A phenylalanine on a helix lay in the middle of the site examined here, on a reverse transcriptase-like protein from a Nitrospirota bacterium. The binder was a nanobody, edited in successive rounds that each started from the running best. All complexes were modeled, so the structures and binding outcomes are predictions rather than measurements.

Target sequence: MSKNLLIYASGWENRAGKAIVKIRIKDEDNLRLLRYINETIDAKDRMEAEYEAFIHGLFNAYTLQAERVRFIFDNKEVVDLFNSKRIKNKLLKPMQDQVKKLIMGFKEVKVEYLEPIQEEVALAG

Starting nanobody: QVQLVESGGGLVQAGGSLRLSCAASGSIFSIIAMGWYRQAPGKQRELVAAILYTGLTYYADSVKGRFTLSRDNAKNTVYLQMNSLKPEDTAVYYCNVLADRWYWGQGTQVTVSS

A model of the two together, with the target as the first chain:
């Protein structure tokens, strides 16, 4: 089974305090789709929705027994916030803390931004 | 140090039910996730079900609709209700917990006779 995962994750807030989380988990070596998650969750804004997608992705990676995970987000703010390691949003801090703890289960977690020029590859699903 | 105590295994007829429990003790750290793995003789260990602190759950396809995972946060205990048991569910079931690191229980035998 795959030790290296490629995870496309996104969350979109809708107007009712709900968000849609979409996650595609692929084997990084052969790009086979291993899991697809499309769920409605509670979230107050886009950033919470993105972090829920992050947490769902990490949890699913754990349940797939992955060692290394590469996340691709279509929101640059999530990527920048994660890579800067700053805590700029006290309302988001509990989710940031949960991500930090989940990451301890992996040898490596990388977070990258989706390049717009690759749109038919990234979101064609 | 976190210590895990599994209980509830045993021998049951096909179609029967068992309830496993896993109590985490000795920990003063927050428990982030709890779950159950199983391993049958000669097979690889597989994840059965897991639950995050927030209540987010996962079930293996082979057990969906038959097994239910639940948690008592006051007791740091996770339960696995196993209904409609089949002979292929026969395995040693291991509790698994994430706190400051991952911990594993010693395992409890579940045997389903046809």
């Amino acid at each position: 089974m795959s030790k290296n995962l490629l995870i496309y994750a996104s969350g979109w807030e809708n107007r009712a305090g709900k968000a849609i989380v979409k996650i595609r988990i692929k084997d990084e070596d052969n790009l086979r789709l291993l899991r697809y998650i499309n769920e409605t969750i509670d979230a107050k804004d886009r950033m919470e929705a993105e972090y829920e997608a992050f947490i769902h992705g990490l949890f699913n990676a754990y349940t797939l027994q992955a060692e290394r995970v590469r996340f691709i987000f279509d929101n640059k703010e999530v990527v920048d916030l994660f890579n800067s390691k700053r805590i700029k949003n006290k309302l988001l801090k509990p989710m940031q803390d949960q991500v930090k703890k989940l990451i301890m289960g992996f040898k490596e977690v990388k977070v990258e931004y989706l390049e717009p020029i690759q749109e038919e590859v990234a979101l064609a699903g | 140090q976190v210590q895990l105590v599994e209980s509830g295994g045993g021998l049951v007829q096909a179609g029967g039910s068992l309830r496993l429990s896993c109590a985490a003790s000795g920990s003063i750290f927050s428990i982030i996730a709890m779950g159950w793995y199983r391993q049958a003789p000669g097979k690889q260990r597989e994840l059965v079900a897991a639950i995050l602190y927030t209540g987010l759950t996962y079930y293996a396809d082979s057990v969906k609709g038959r097994f239910t995972l639940s948690r008592d946060n006051a007791k740091n205990t996770v339960y696995l209700q196993m209904n409609s048991l089949k002979p292929e569910d026969t395995a040693v079931y291991y509790c698994n917990v994430l706190a400051d690191r991952w911990y594993w229980g010693q395992g409890t035998q579940v045997t389903v006779s046809s």

Residues were numbered sequentially along each chain, not by an antibody convention. Target residues are labeled as such; all others belong to the binder.

## Round 1: L52Y

L52, in CDR2, packed against target I55 and F59 and was replaced with tyrosine. The calculation strongly disfavored the edit. No reliable binding pose emerged, suggesting that the space beside target F59 was too tight for an aromatic ring.

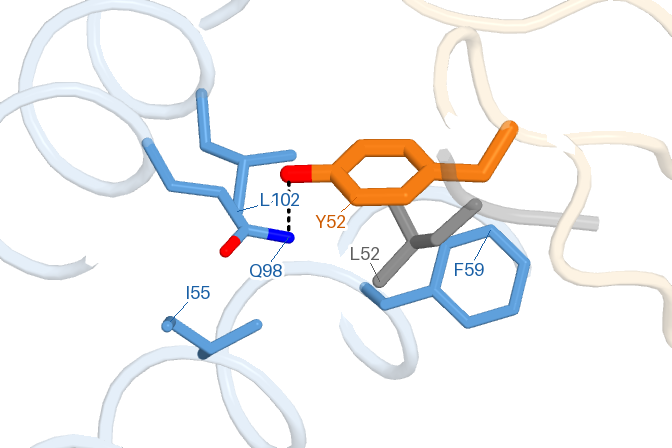
L52Y near target I55, F59, Q98 and L102, with the old side chain in gray, the new one in orange and target residues in blue. Only one of the repeated predictions is pictured each time, with dashes for its possible hydrogen bonds; some don't hold up in repeat predictions, and the text doesn't count them.

## Round 2: A50M+T54N+N96F+L98Y

In CDR2, A50 rested on target F59 and T54 had no stable contact. In CDR3, N96 hydrogen-bonded to target Y62 and L98 packed on target L102. Predicted affinity decreased sharply, and the binder could not be placed with confidence. Added bulk at the contact positions may have crowded the interface, but no single edit could be blamed.

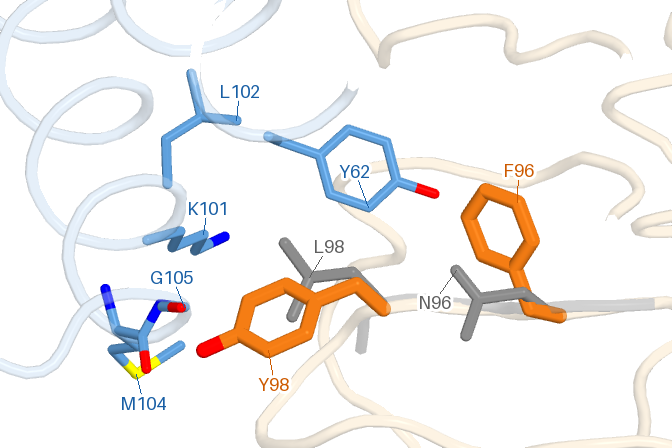
L98Y and N96F, overlaid on the earlier pose, with target Y62, K101, L102, M104 and G105.

## Round 3: L56H

L56, in CDR2, lay against target H56 and F59. Histidine here was disfavored by the calculation. It kept that packing and added a hydrogen bond to target H56, so the contacts did not explain the loss.

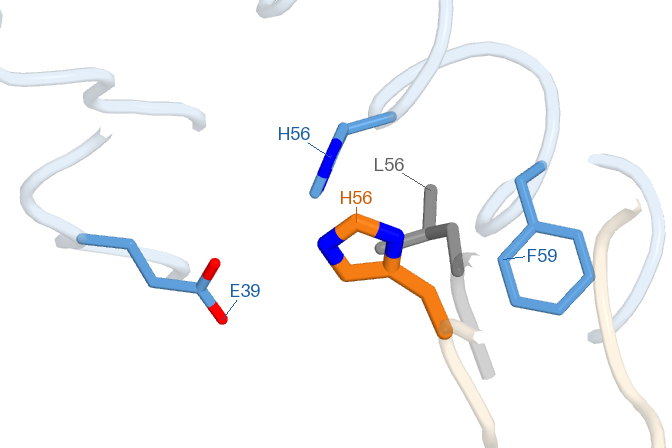
L56H with target E39, H56 and F59.

## Round 4: L56V

The same leucine, spanning target H56 and F59, was shortened to valine. Predicted affinity decreased. V56 still met target H56 but no longer packed on target F59, so it probably lacked the reach this position needed.

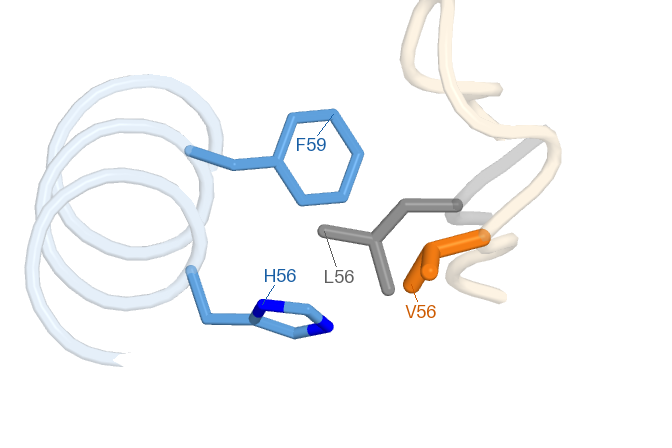
L56V with target H56 and F59.

## Round 5: A50R+L56P+Y58W+D100G

A50 contacted target F59, L56 target H56 and F59, and Y58 (CDR2) target R35 and T63, while D100 (CDR3) only grazed target M104. The combination was strongly disfavored by the calculation and gave no dependable pose. Arginine in an alanine's space was a plausible cause, as was a backbone constrained by proline, but the effects were not separable.

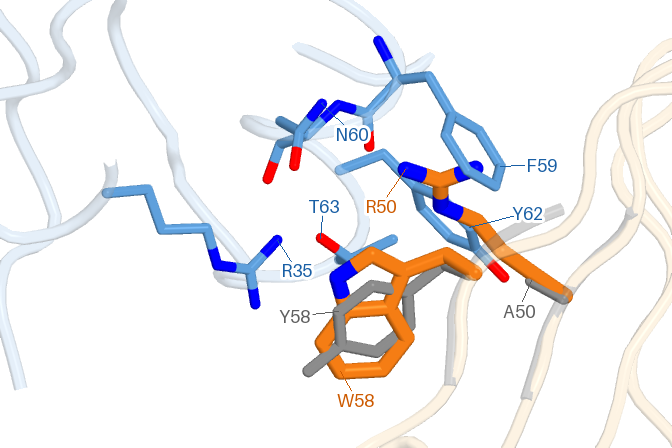
Y58W and A50R, overlaid on the earlier pose, with target R35, F59, N60, Y62 and T63.

## Round 6: I32Y+A33I+Y53Q+L56F

In CDR1, I32 packed on target K101 and A33 made no lasting contact. In CDR2, Y53 brushed target Q98 and L56 lay on target H56 and F59. Predicted affinity increased, and this design became the running best.

Y32 covered target Q98 as well as K101, and I33 reached target F59, Y62 and L102. Q53 and F56 kept roughly the contacts of their predecessors. Filling the hydrophobic patch opposite position 33 probably helped, although the edits were made together.

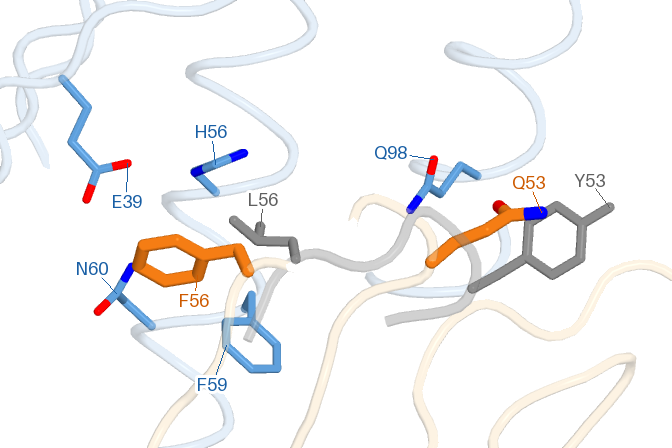
L56F and Y53Q with target E39, H56, F59, N60 and Q98.

## Round 7: F56S+Y58N

F56 packed on target H56 and F59, and Y58 now lay across target R35, F59 and T63. Replacing both rings caused a large decrease in predicted affinity. S56 barely reached target F59. N58 packed on target F59 and T63 and hydrogen-bonded to target R35, N60 and T63, while framework Y37 picked up target Q65. The new polar contacts apparently could not make up for the lost aromatic surface.

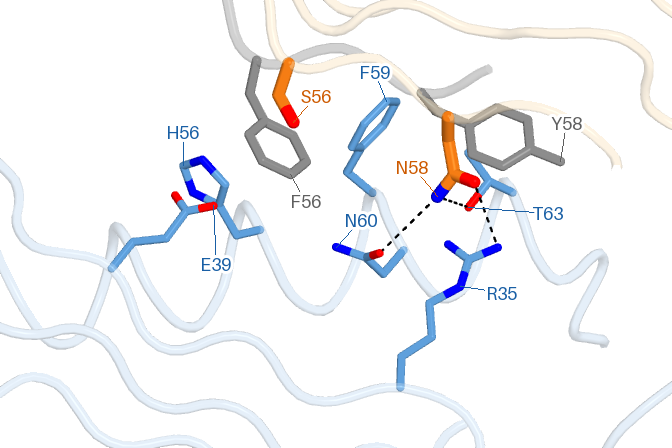
Y58N and F56S with target R35, E39, H56, F59, N60 and T63.

## Round 8: Y32I+A50R

Y32, lying on target Q98 and K101, reverted to isoleucine, and A50, against target F59, became arginine. The calculation disfavored the pair by a wide margin and found no convincing pose. Because the starting design had docked with I32, the long, charged R50 was the likelier cause.

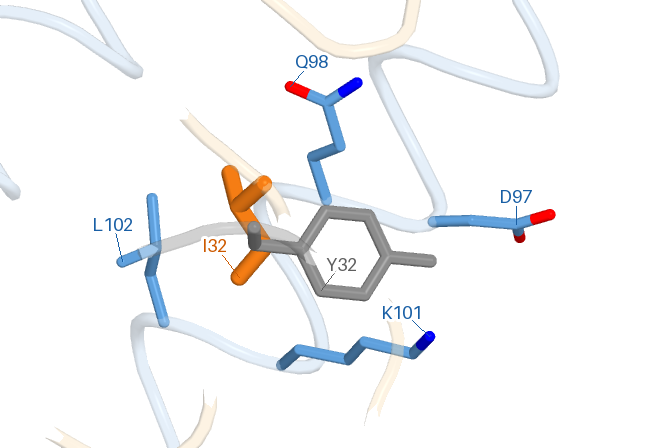
Y32I with target D97, Q98, K101 and L102.

## Round 9: I33T

I33, which sat among target F59, Y62 and L102, was changed to threonine. Predicted affinity decreased steeply, and the pose became uncertain. Even alanine had allowed docking, so threonine may have both given up packing and pushed a hydroxyl into a hydrophobic patch.

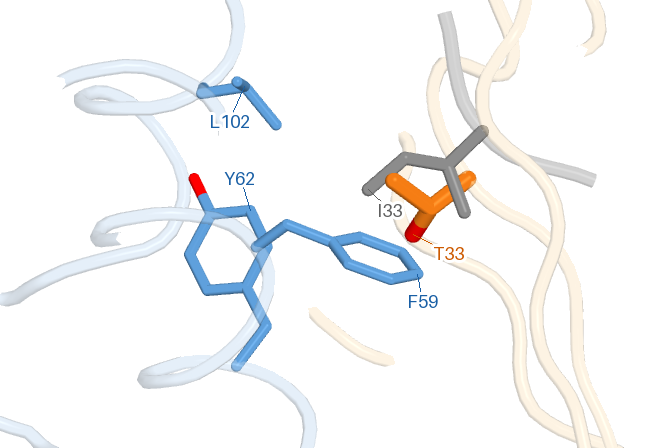
I33T with target F59, Y62 and L102.

## Round 10: L52W+F56R

L52 packed on target I55 and F59, and F56 on target H56 and F59. This pair was heavily disfavored by the calculation, with no well-defined complex. The result echoed L52Y and pointed to crowding by the tryptophan, leaving the effect of arginine unresolved.

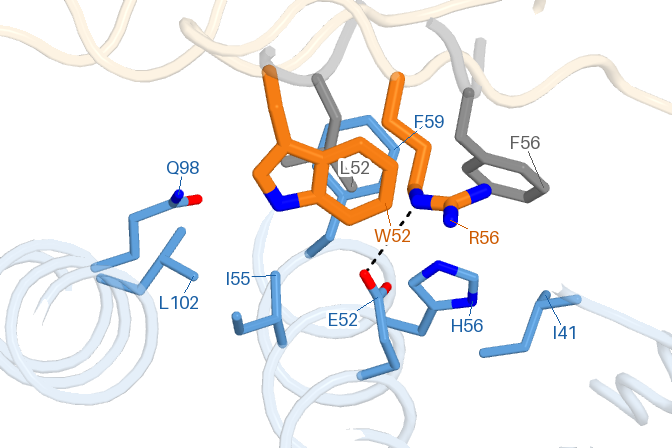
L52W and F56R with target I41, E52, I55, H56, F59, Q98 and L102.

## Round 11: L98I+D100S

L98 packed on target L102, while D100 lightly touched target K101 and M104. With both replaced, predicted affinity decreased. I98 contacted target Y62 instead of L102, S100 grazed target K101, and L52 gained contact with target H56. Isoleucine's earlier branch may have reached target L102 less well, though losing an acid near target K101 could also have mattered.

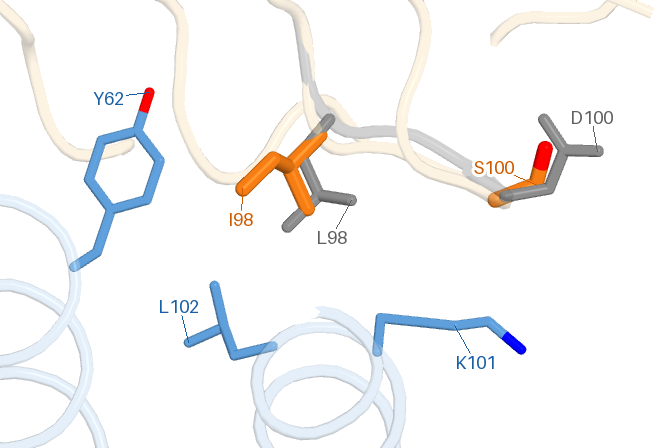
L98I and D100S with target Y62, K101 and L102.

## Round 12: A50Y

A50, the methyl side chain against target F59, was enlarged to tyrosine. The calculation strongly disfavored this and yielded no trustworthy pose. Together with the methionine and arginine variants, this single edit suggested very little room at position 50.

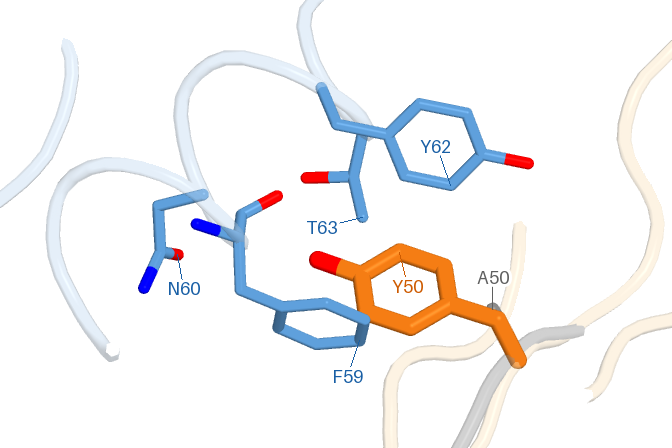
A50Y, overlaid on the earlier pose, with target F59, N60, Y62 and T63.

## Round 13: Y58L+N96R

Y58 covered target R35, F59 and T63, and N96 hydrogen-bonded to target Y62. A large decrease in predicted affinity followed. L58 packed on target F59, N60 and T63 but missed R35, and R96 only skimmed target Y62 and Q65. Y37 gained target Q65, while Y32 lost target Q98. Removing either the ring or the hydrogen bond could have been responsible.

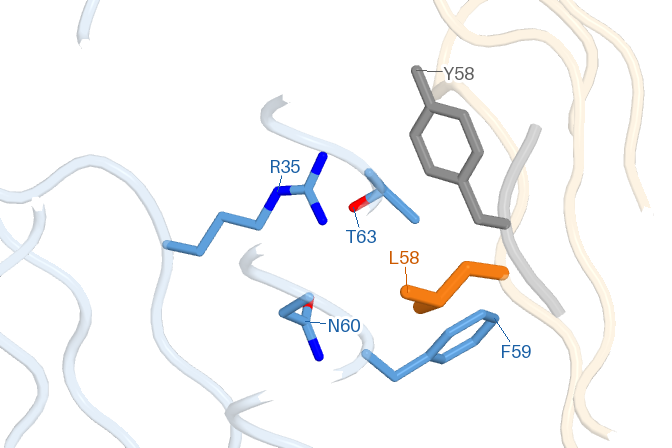
Y58L with target R35, F59, N60 and T63.

## Round 14: T54S

T54, which by now grazed target H56, lost its methyl group. The edit was favored by the calculation and was carried into the running best. S54 made no stable target contact, but framework L47 began packing on target Y62. The benefit was probably indirect, perhaps a small change in how the binder was seated.

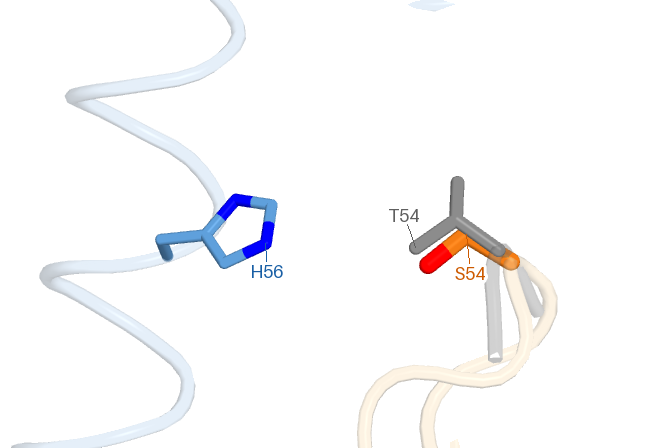
T54S with target H56.

## Round 15: Y58T+L98W

Y58 lay on target R35, F59 and T63, and L98 on target L102. Predicted affinity decreased substantially.

The binder shifted. T58 hydrogen-bonded to target H56 and N60, and W98 packed on target Q98, K101 and L102, with a hydrogen bond to target Q98. L47 met target F59, F56 met target V21, and S54 hydrogen-bonded to target E52. However, Y32 lost target K101, and I33 lost target Y62 and L102. Displacing CDR1 likely cost more than the new contacts returned.

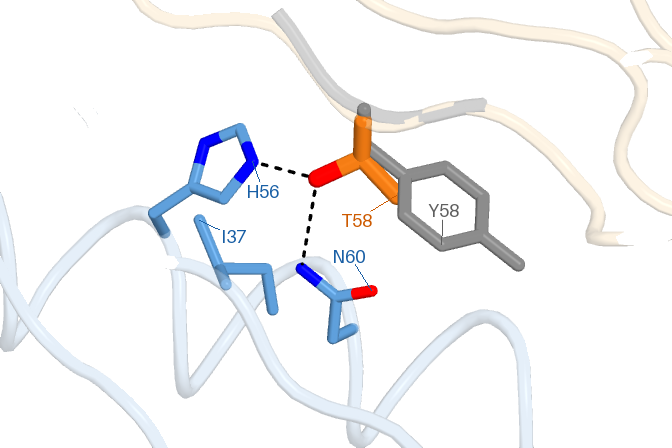
Y58T, with the earlier binder overlaid on the new pose, and target I37, H56 and N60.

## Round 16: L52N+F56R

L52 packed on target I55 and F59, and F56 on target H56 and F59. The calculation favored the pair, which entered the running best.

N52 retained contact with target F59. R56 formed a salt bridge with target E39 and both packed on and hydrogen-bonded to target H56. Q53 gained a hydrogen bond to target Q98, and Y37 packed on target Y62. Arginine's length and charge plausibly suited this acidic edge, though neither edit was tested alone. Its success here further implicated W52 in round 10.

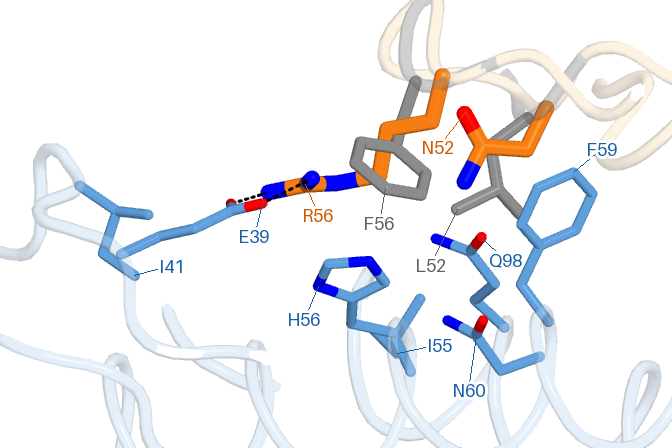
F56R and L52N with target E39, I41, I55, H56, F59, N60 and Q98.

## Round 17: I51R

I51, in CDR2, made only glancing contact with target F59. With arginine in its place, predicted affinity decreased. The contact was just as marginal and did not account for the result. This position usually faces the nanobody core, so a charge may have disturbed the support for CDR2.

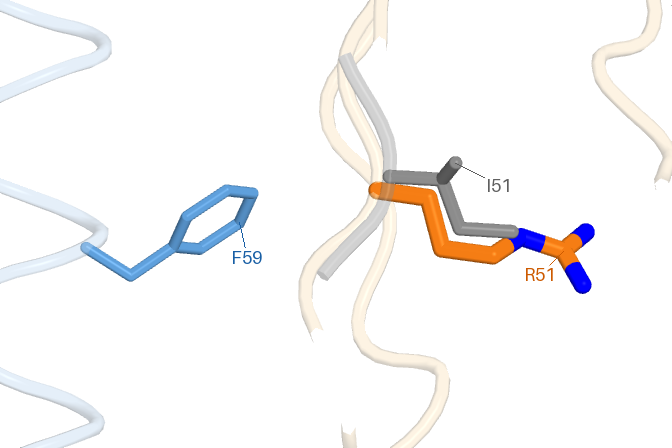
I51R with target F59.

## Round 18: Y32H

Y32, packed on target Q98 and K101, was exchanged for histidine. The edit was strongly disfavored by the calculation. H32 kept both contacts, but Q53 lost its hydrogen bond to target Q98. The smaller, more polar ring may have covered these side chains less well and left that bond unsupported.

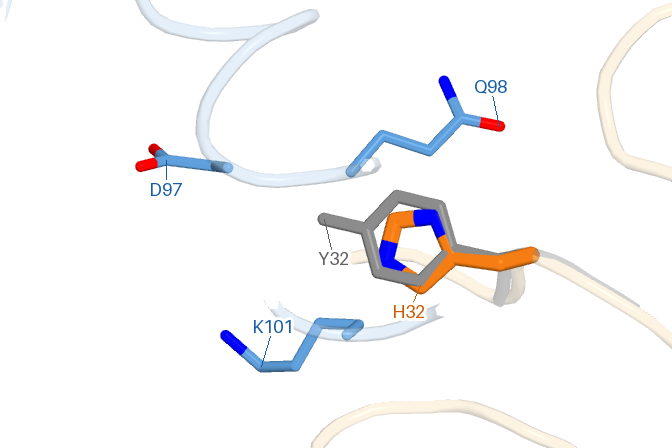
Y32H with target D97, Q98 and K101.

## The overall best design

The best design came from round 16 and differed from the start by I32Y+A33I+L52N+Y53Q+T54S+L56R. Its predicted affinity was far higher, and its interface was modeled with confidence.

Final nanobody: QVQLVESGGGLVQAGGSLRLSCAASGSIFSIYIMGWYRQAPGKQRELVAAINQSGRTYYADSVKGRFTLSRDNAKNTVYLQMNSLKPEDTAVYYCNVLADRWYWGQGTQVTVSS

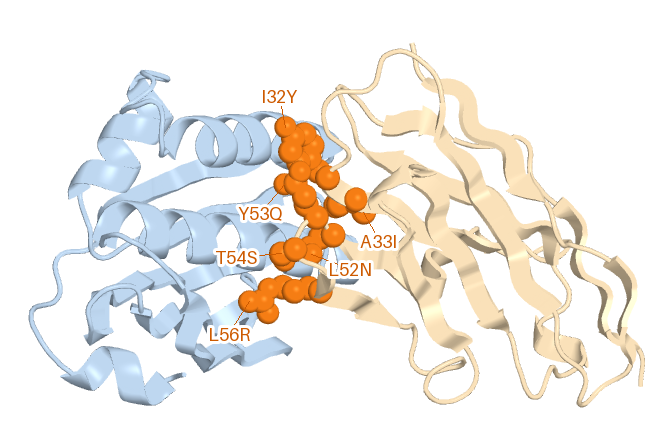
The final complex, with the target in pale blue, the binder in pale orange and the side chains that differ from the start as orange spheres.

## What the predictions favored for this target

The predictions favored close hydrophobic packing on target F59, Y62 and L102, supplied by I33 and L98, with a small A50 and a compact N52 beside target F59. Target Y62 was further enclosed by L47 and W102 and hydrogen-bonded by Y37 and N96, although of these only N96 was varied, and never alone.

At the edges, the calculation favored tyrosine at 32 over target Q98 and K101, glutamine at 53 to hydrogen-bond with target Q98, and a long, positive side chain at 56 to reach target E39 and H56. It preferred serine to threonine at 54. Every variant replacing Y58, which lay on target T63, was disfavored, though each carried other edits.

The changes to avoid, by these predictions, were bulk at 50, aromatic rings at 52, threonine at 33, histidine at 32, arginine at 51, and histidine or short side chains at 56. Extra hydrogen bonds did not raise predicted affinity when they came at the expense of established packing.